# Substitutions in a nanobody against bacterial ATPase P

The target was ATPase P from bacteria: MAIRKPGIQVDIPGFHKIDLRVLVTDYTGTHACGGVLVPGARERLVRLSELLDIHVLTSDTFGTVKKELAGIPHTLRLLDGKSHDKQKAKFIWELIRGNRIAAFGNGRNDRLMLRAVRQAGGIAVAIDNGEGCAVEAQREANVFVHGSIAALDLLFDTNRLKATLRA

The starting nanobody, numbered sequentially along its chain, was: QVQLVESGGGSVQAGGSLRLSCAASGVTFSRVPMGWFRQAPGKQREFVAAIPRDDGITYYADSVKGRFTITRDNAKNTMYLQMDSLKPEDTAVYYCNARVGVGPLLYDPYWGQGTQVTVSS

In silico complex, binder last:
Amino acid sequence: MAIRKPGIQVDIPGFHKIDLRVLVTDYTGTHACGGVLVPGARERLVRLSELLDIHVLTSDTFGTVKKELAGIPHTLRLLDGKSHDKQKAKFIWELIRGNRIAAFGNGRNDRLMLRAVRQAGGIAVAIDNGEGCAVEAQREANVFVHGSIAALDLLFDTNRLKATLRA
Amino acid sequence: QVQLVESGGGSVQAGGSLRLSCAASGVTFSRVPMGWFRQAPGKQREFVAAIPRDDGITYYADSVKGRFTITRDNAKNTMYLQMDSLKPEDTAVYYCNARVGVGPLLYDPYWGQGTQVTVSS
Repeated sequence: MAIRKPGIQVDIPGFHKIDLRVLVTDYTGTHACGGVLVPGARERLVRLSELLDIHVLTSDTFGTVKKELAGIPHTLRLLDGKSHDKQKAKFIWELIRGNRIAAFGNGRNDRLMLRAVRQAGGIAVAIDNGEGCAVEAQREANVFVHGSIAALDLLFDTNRLKATLRA
Repeated sequence: QVQLVESGGGSVQAGGSLRLSCAASGVTFSRVPMGWFRQAPGKQREFVAAIPRDDGITYYADSVKGRFTITRDNAKNTMYLQMDSLKPEDTAVYYCNARVGVGPLLYDPYWGQGTQVTVSS
């Protein structure tokens, strides 16, 4: 029998109580630089996978995602064809039925995903990990964070998340 | 107070069409994310279609793409789901959903009471 993961719960003054069950994240430019996970990201993703169901969105253009994520429990969601921005957002709409979602992204093609997460009352994080972060992605997010590690740690340290978003 | 009222459900034979309506009140409709979800007996509620903004972008579940069309009429505060080429597997209670936000994290989901759609072979 599968044991339900604990999730992450935070009560942010001026907002809803947040009960996160899912992390949806882009890979390239968000947690990776040049296709390789940034130092410290692997350990954090492993720890987060014990709390949340992790979905990683990728086009699988380089084949490196599967190798880099080996040993990290996750669901890999392959993007195909065109309009990746709409595909990412559609995936969020399919997931939000009973869950609050955290989503990480950095690029212009993440803007619709981040919008969907925010509109669902989740936590939409725009990240610059050294490869840049599109202004259109930032405009749709609740939180902007410099560095993949800082973004991942935001989910572990709910006091920091609360302090960042409280009214 | 936000209220959502679905209508247009009913029974139809496979291959037929239905048009669902969702009338919204207590909200300024033009920037409210709206969508349709459905729940078949013994299954979890699943996504059908969304029209999150007034910018014309729409989303559809793969199982309904090409057969269902979501639209909104902001002047009437009403969202529609045109359902064509209906199949028995489309049988479900259909729920209108709106996401009304007052801050960066405060998007409360509002649900209608649901309308039954039954598609017979």

All structures and binding outcomes here were computed, and none was tested by experiment.

## The CDR3 and CDR2 loops

The first mutant, R99->P/L105->G, altered CDR3. Binder R99 had packed against target Q119 and A120 and hydrogen-bonded to the A120 backbone, but lay near the like charge of target R100. Binder L105 had rested on target N142 and L165. Predicted engagement of the target intensified, and the mutant became the baseline. P99 touched A120, while G105 made no lasting contact. The pose shifted, bringing binder W111 onto target I96 and taking binder R53 away from target R115 and E140. Relief of charge repulsion may have helped, although neither substitution was tested alone.

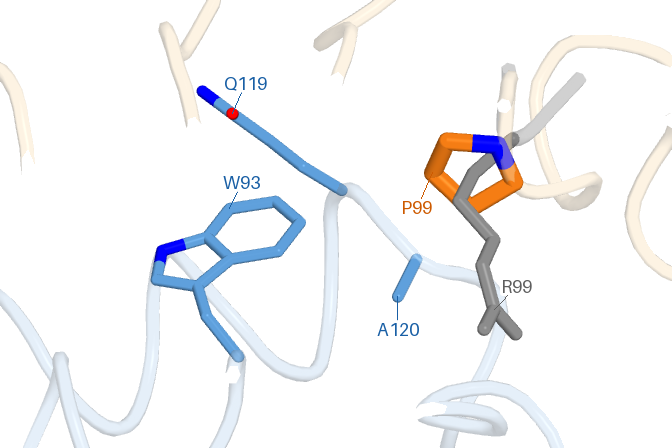
R99->P near target W93, Q119 and A120, with the old binder laid onto the new pose, the old side chain gray, the new one orange and target residues blue. Only one of the repeated predictions is pictured each time, with dashes for its possible hydrogen bonds; the description keeps to bonds found in a majority of the models.

A50->W/R53->K changed CDR2, where A50 lay against target W93 and R53 touched target Q119, close to the positive R118. The mutant was predicted to lose much of its affinity. It could not be placed reliably on the target. A tryptophan may have been too large for the space an alanine filled beside W93, though the lysine could have contributed.

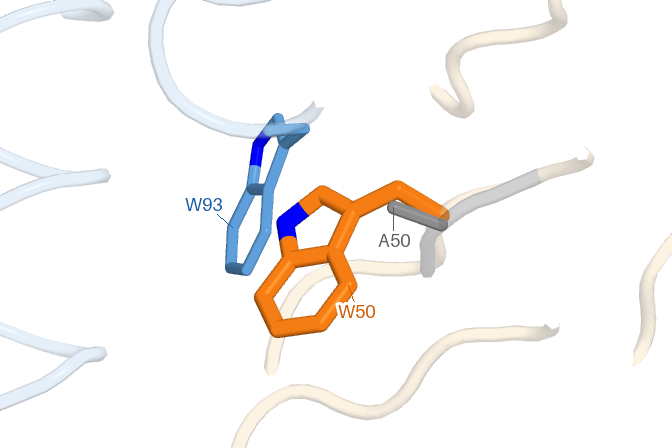
A50->W beside target W93, with the mutant laid onto the earlier pose.

P104->I/P109->Y replaced CDR3 prolines: P104 had no steady partner, and P109 grazed target N99. With these substitutions, affinity was expected to stay put, and the baseline was retained. I104 remained out of contact, while Y109 lay against target I96, G98 and N99. The added contact brought no evident net benefit.

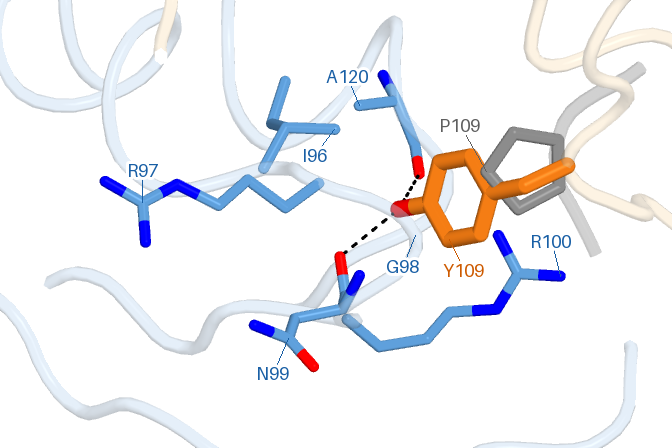
P109->Y with target I96, R97, G98, N99, R100 and A120.

## Around target W93 and H16

P33->Q changed a CDR1 residue that packed against target W93 and Q119. The modelled complex bound far less tightly than the baseline. Q33 touched the same residues, so the contacts alone did not explain the loss. A long polar side chain may have fitted poorly in a space suited to a compact one.

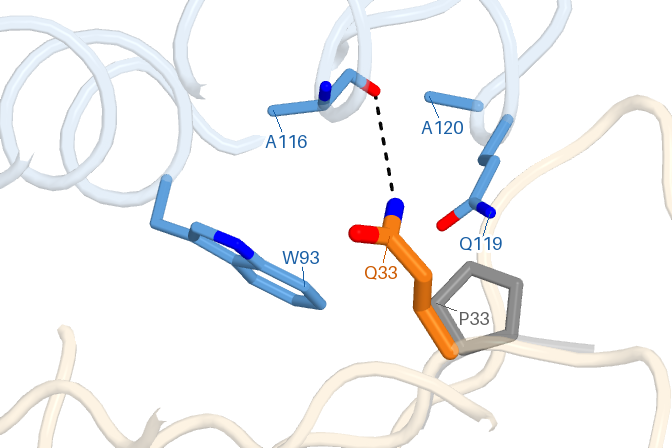
P33->Q with target W93, A116, Q119 and A120.

In Y59->F/G101->K, the CDR2 tyrosine had spanned target K86, A89, K90 and W93, and the CDR3 glycine had brushed target H16 and G121. Computed engagement waned sharply, and no dependable binding arrangement emerged. Loss of the tyrosine hydroxyl, or a long charged side chain in place of glycine, could have been responsible.

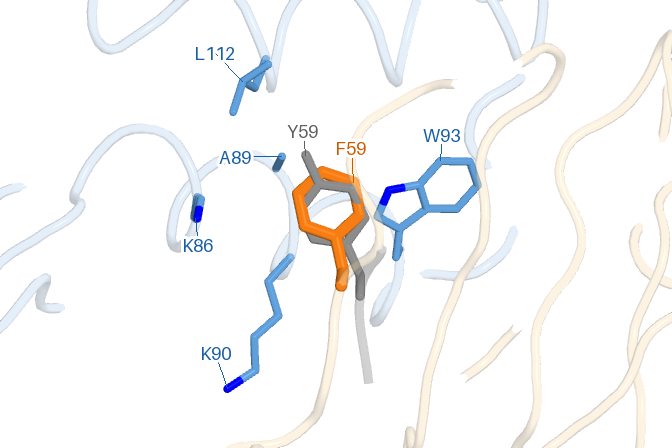
Y59->F with target K86, A89, K90, W93 and L112.

P33->I/P99->K replaced the prolines lying against target W93 and Q119 (P33) and target A120 (P99). Predicted affinity fell steeply, leaving the binder's position uncertain. Isoleucine added branched bulk where glutamine had already fared badly, and lysine restored a positive charge that might have been repelled by target R100. Either could have mattered.

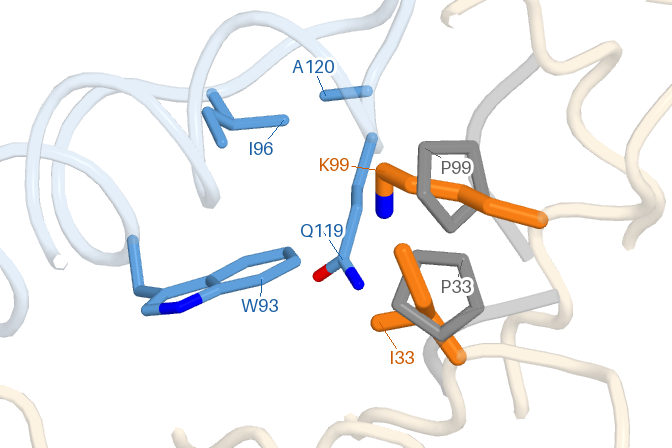
P33->I/P99->K with target W93, I96, Q119 and A120.

P52->L/P99->M exchanged the CDR2 proline on target W93 and the CDR3 proline on target A120. Affinity was expected to decrease greatly, and the mutant found no convincing pose. Both new side chains were hydrophobic but larger and more flexible, so crowding or a loss of loop rigidity was a plausible cause.

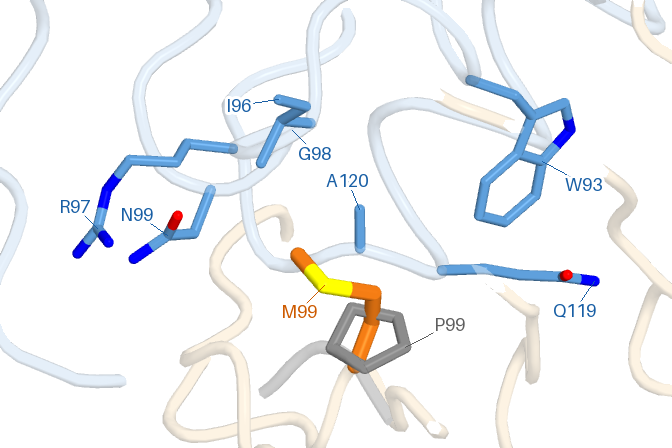
P99->M with target W93, I96, R97, G98, N99, Q119 and A120, the mutant laid onto the earlier pose.

G101->E/G103->D substituted CDR3 glycines that lightly touched the target, G101 at H16 and G121, and G103 at F15. The predicted complex was much weaker than the baseline, with no well-defined geometry. Glycine permits backbone turns that other residues resist, and the loop may have needed that freedom. Together with the earlier lysine, this cast suspicion on charged side chains at 101, without isolating their effect.

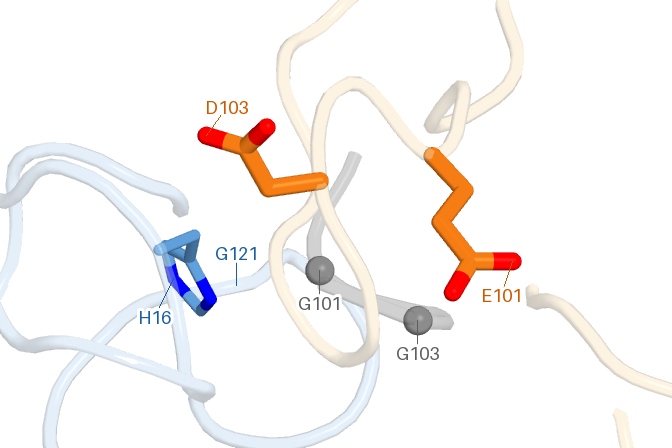
G101->E/G103->D near target H16 and G121, with the mutant laid onto the earlier pose.

Y59->W/L106->F changed the tyrosine covering target K86, A89, K90 and W93, along with a CDR3 leucine that lacked steady contact. Modelled engagement waned severely, and the docking became unreliable. The larger ring at 59 may not have fitted against that helix, although an effect of F106 on CDR3 could not be excluded.

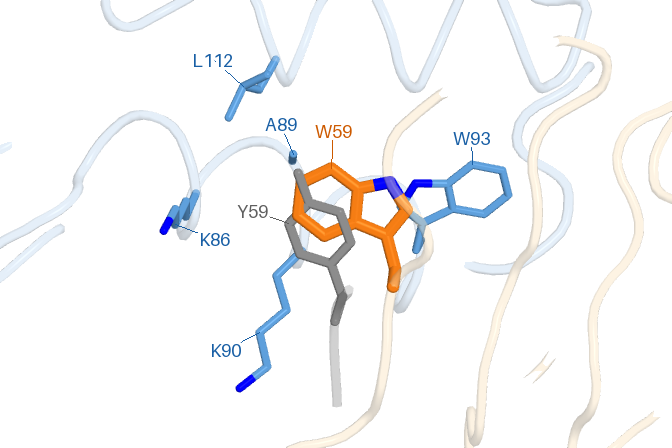
Y59->W with target K86, A89, K90, W93 and L112.

## CDR2 and target R115

P52->D stood alone, replacing the proline that packed on target W93. The mutant gained predicted affinity and became the baseline. D52 formed a salt bridge with target R115. Binder framework F37 now packed on W93, and binder R45 made a backbone hydrogen bond with target R97, while binder Y107 and W111 lost their contacts with target N99 and I96. The gain probably came from pairing a short acidic side chain with the arginine.

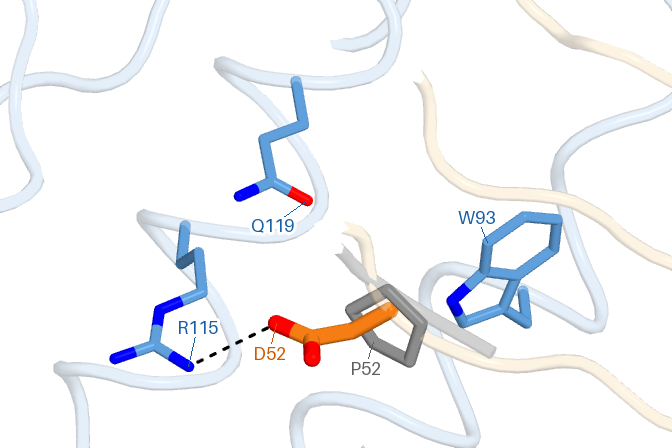
P52->D with target W93, R115 and Q119.

In D55->E/T58->N, binder D55 had formed its own salt bridge with target R115, and T58 a backbone hydrogen bond with target K86. Affinity was expected to decrease, and the baseline stood. E55 had no stable partner, and N58 only skimmed K86. Binder D54 also lost its hydrogen bond to target Q119, and binder I57 left target L112. The charge was conserved, which suggested that side-chain length and loop shape mattered too.

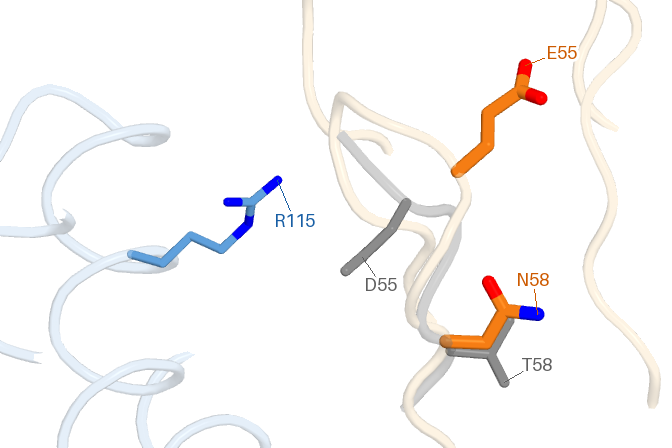
D55->E/T58->N near target R115.

D52->N/Y59->F altered the aspartate paired with target R115 and the tyrosine on target K86, A89, K90 and W93. The computed complex bound less tightly than the baseline. N52 hydrogen-bonded to R115 and target Q119 but could not form a salt bridge, and F59 retained only K86 and A89. New CDR3 contacts with target N99 and G121 evidently did not compensate. Both the missing charge and the reduced packing may have contributed.

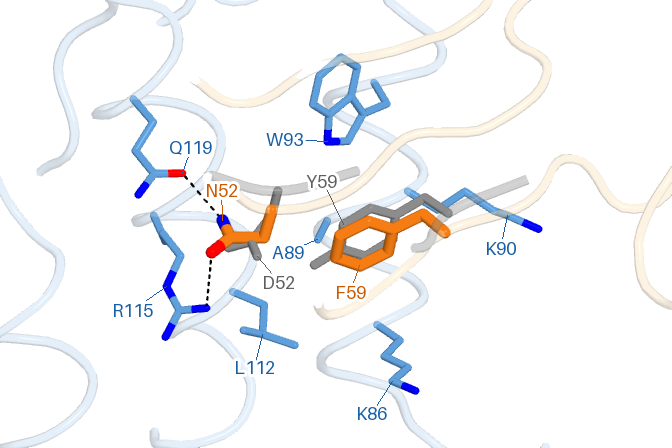
D52->N/Y59->F with target K86, A89, K90, W93, L112, R115 and Q119.

## CDR1 and the neighbouring loops

P33->A/P109->I replaced the CDR1 proline on target W93 and Q119 and the CDR3 proline on target G98. Predicted engagement intensified, and this mutant became the baseline. A33 stayed against W93 and made a backbone hydrogen bond with Q119, while I109 packed on target A120. The pose shifted, and binder R53 left Q119 and regained its salt bridge with target E140, despite again approaching the positive R115. Alanine offers a small side chain and the backbone NH that proline lacks, which may have helped, but the credit could not be divided between the substitutions.

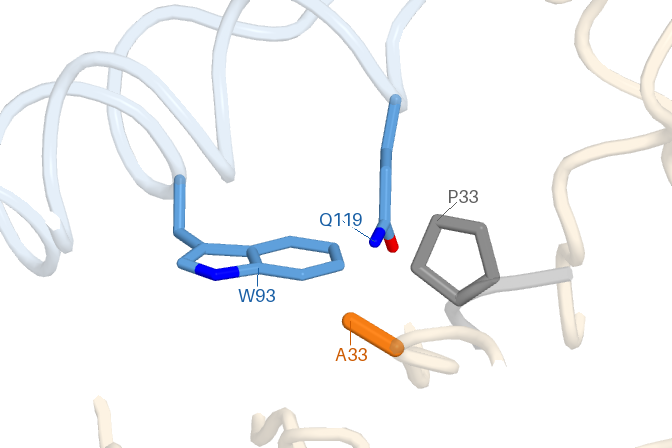
P33->A with target W93 and Q119.

S30->G changed a CDR1 serine with no lasting target contact. The mutant kept roughly the same predicted affinity and was not carried forward. G30 was likewise out of contact, consistent with a position outside the interface.

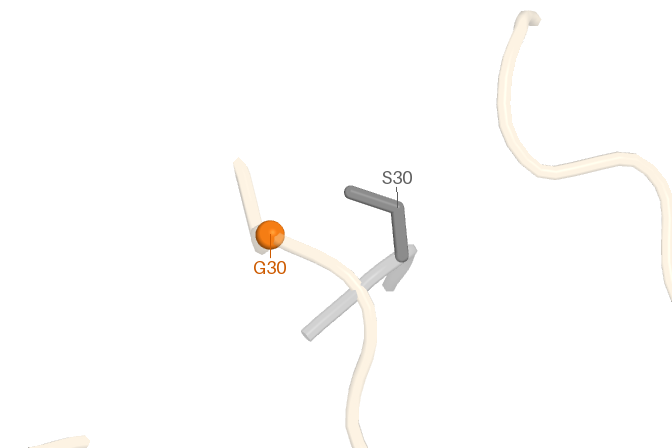
S30->G, with the old binder laid onto the new pose and no target residue near enough to draw.

In A33->T/G35->K, the alanine had contacted target W93 and Q119, and the glycine had just reached W93. Affinity was expected to decrease markedly. T33 still touched W93 and hydrogen-bonded to Q119, and K35 packed on W93. However, binder F37, Q44 and V102 lost their respective contacts with target W93, R97 and F15. The added bulk beside the tryptophan may have displaced these other parts of the binder.

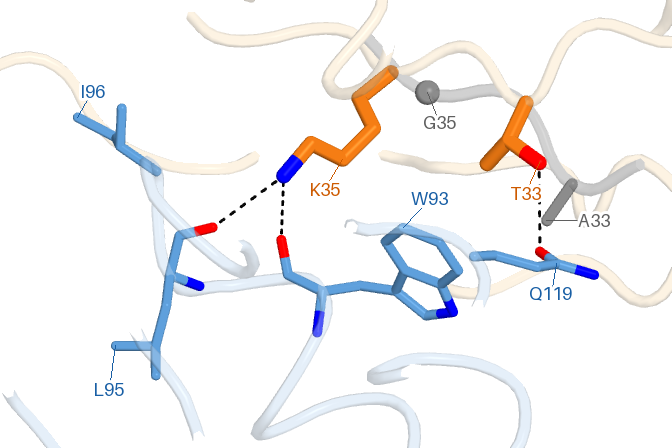
A33->T/G35->K with target W93, L95, I96 and Q119.

D52->Y/V102->L replaced the aspartate that packed and paired with target R115 and the CDR3 valine on target F15. The modelled complex bound far less tightly than the baseline and had no trustworthy pose. Tyrosine removed the charge and added bulk, a likely liability given the other substitutions at 52, although L102 may have shared the blame.

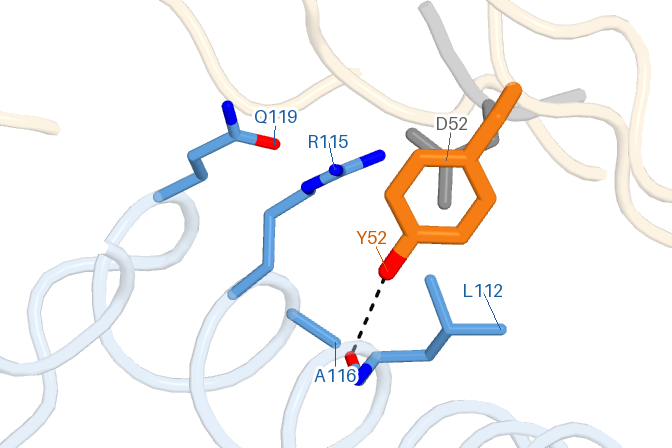
D52->Y with target L112, R115, A116 and Q119.

## The interface as a whole

The best design carried P33->A/P52->D/R99->P/L105->G/P109->I. It was predicted to bind far better than the starting nanobody, through a confidently modelled interface.

Its sequence was: QVQLVESGGGSVQAGGSLRLSCAASGVTFSRVAMGWFRQAPGKQREFVAAIDRDDGITYYADSVKGRFTITRDNAKNTMYLQMDSLKPEDTAVYYCNAPVGVGPGLYDIYWGQGTQVTVSS

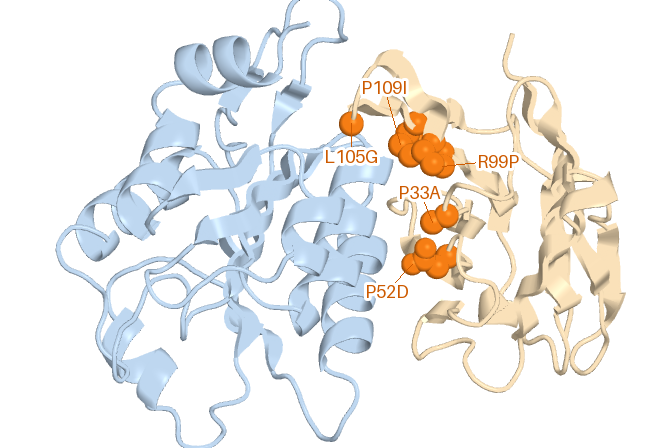
The final complex, with the target pale blue, the binder pale orange and the side chains that differ from the start as orange spheres.

The predictions favored an interface built around target W93, enclosed by the small binder residues A33 and A50 and the aromatic F37, F47 and Y59. Y59 also covered target K86, A89 and K90, with binder D62 pairing with K90. Target R115 favored short acidic partners, finally binder D52 and D54, and the aspartate at 52 was the only gain traced to a single substitution. Nearby, binder R53 paired with target E140, and binder I57 packed on target L112.

In CDR3, the predictions favored uncharged P99 and I109 against target Q119 and A120, respectively. Binder V102 and L106 lay on target F15, Y107 on target R118 and Q119, and D108 met target H16 and R100. Changes at binder 30 and 104 appeared to be tolerated.

The predictions argued against larger side chains at binder 33, 35 and 50, loss of the acid at 52, replacement of Y59, a positive charge at 99, and charges in place of G101 and G103. Most of these cautions rested on paired substitutions, so they were less certain than the penalty for glutamine at 33.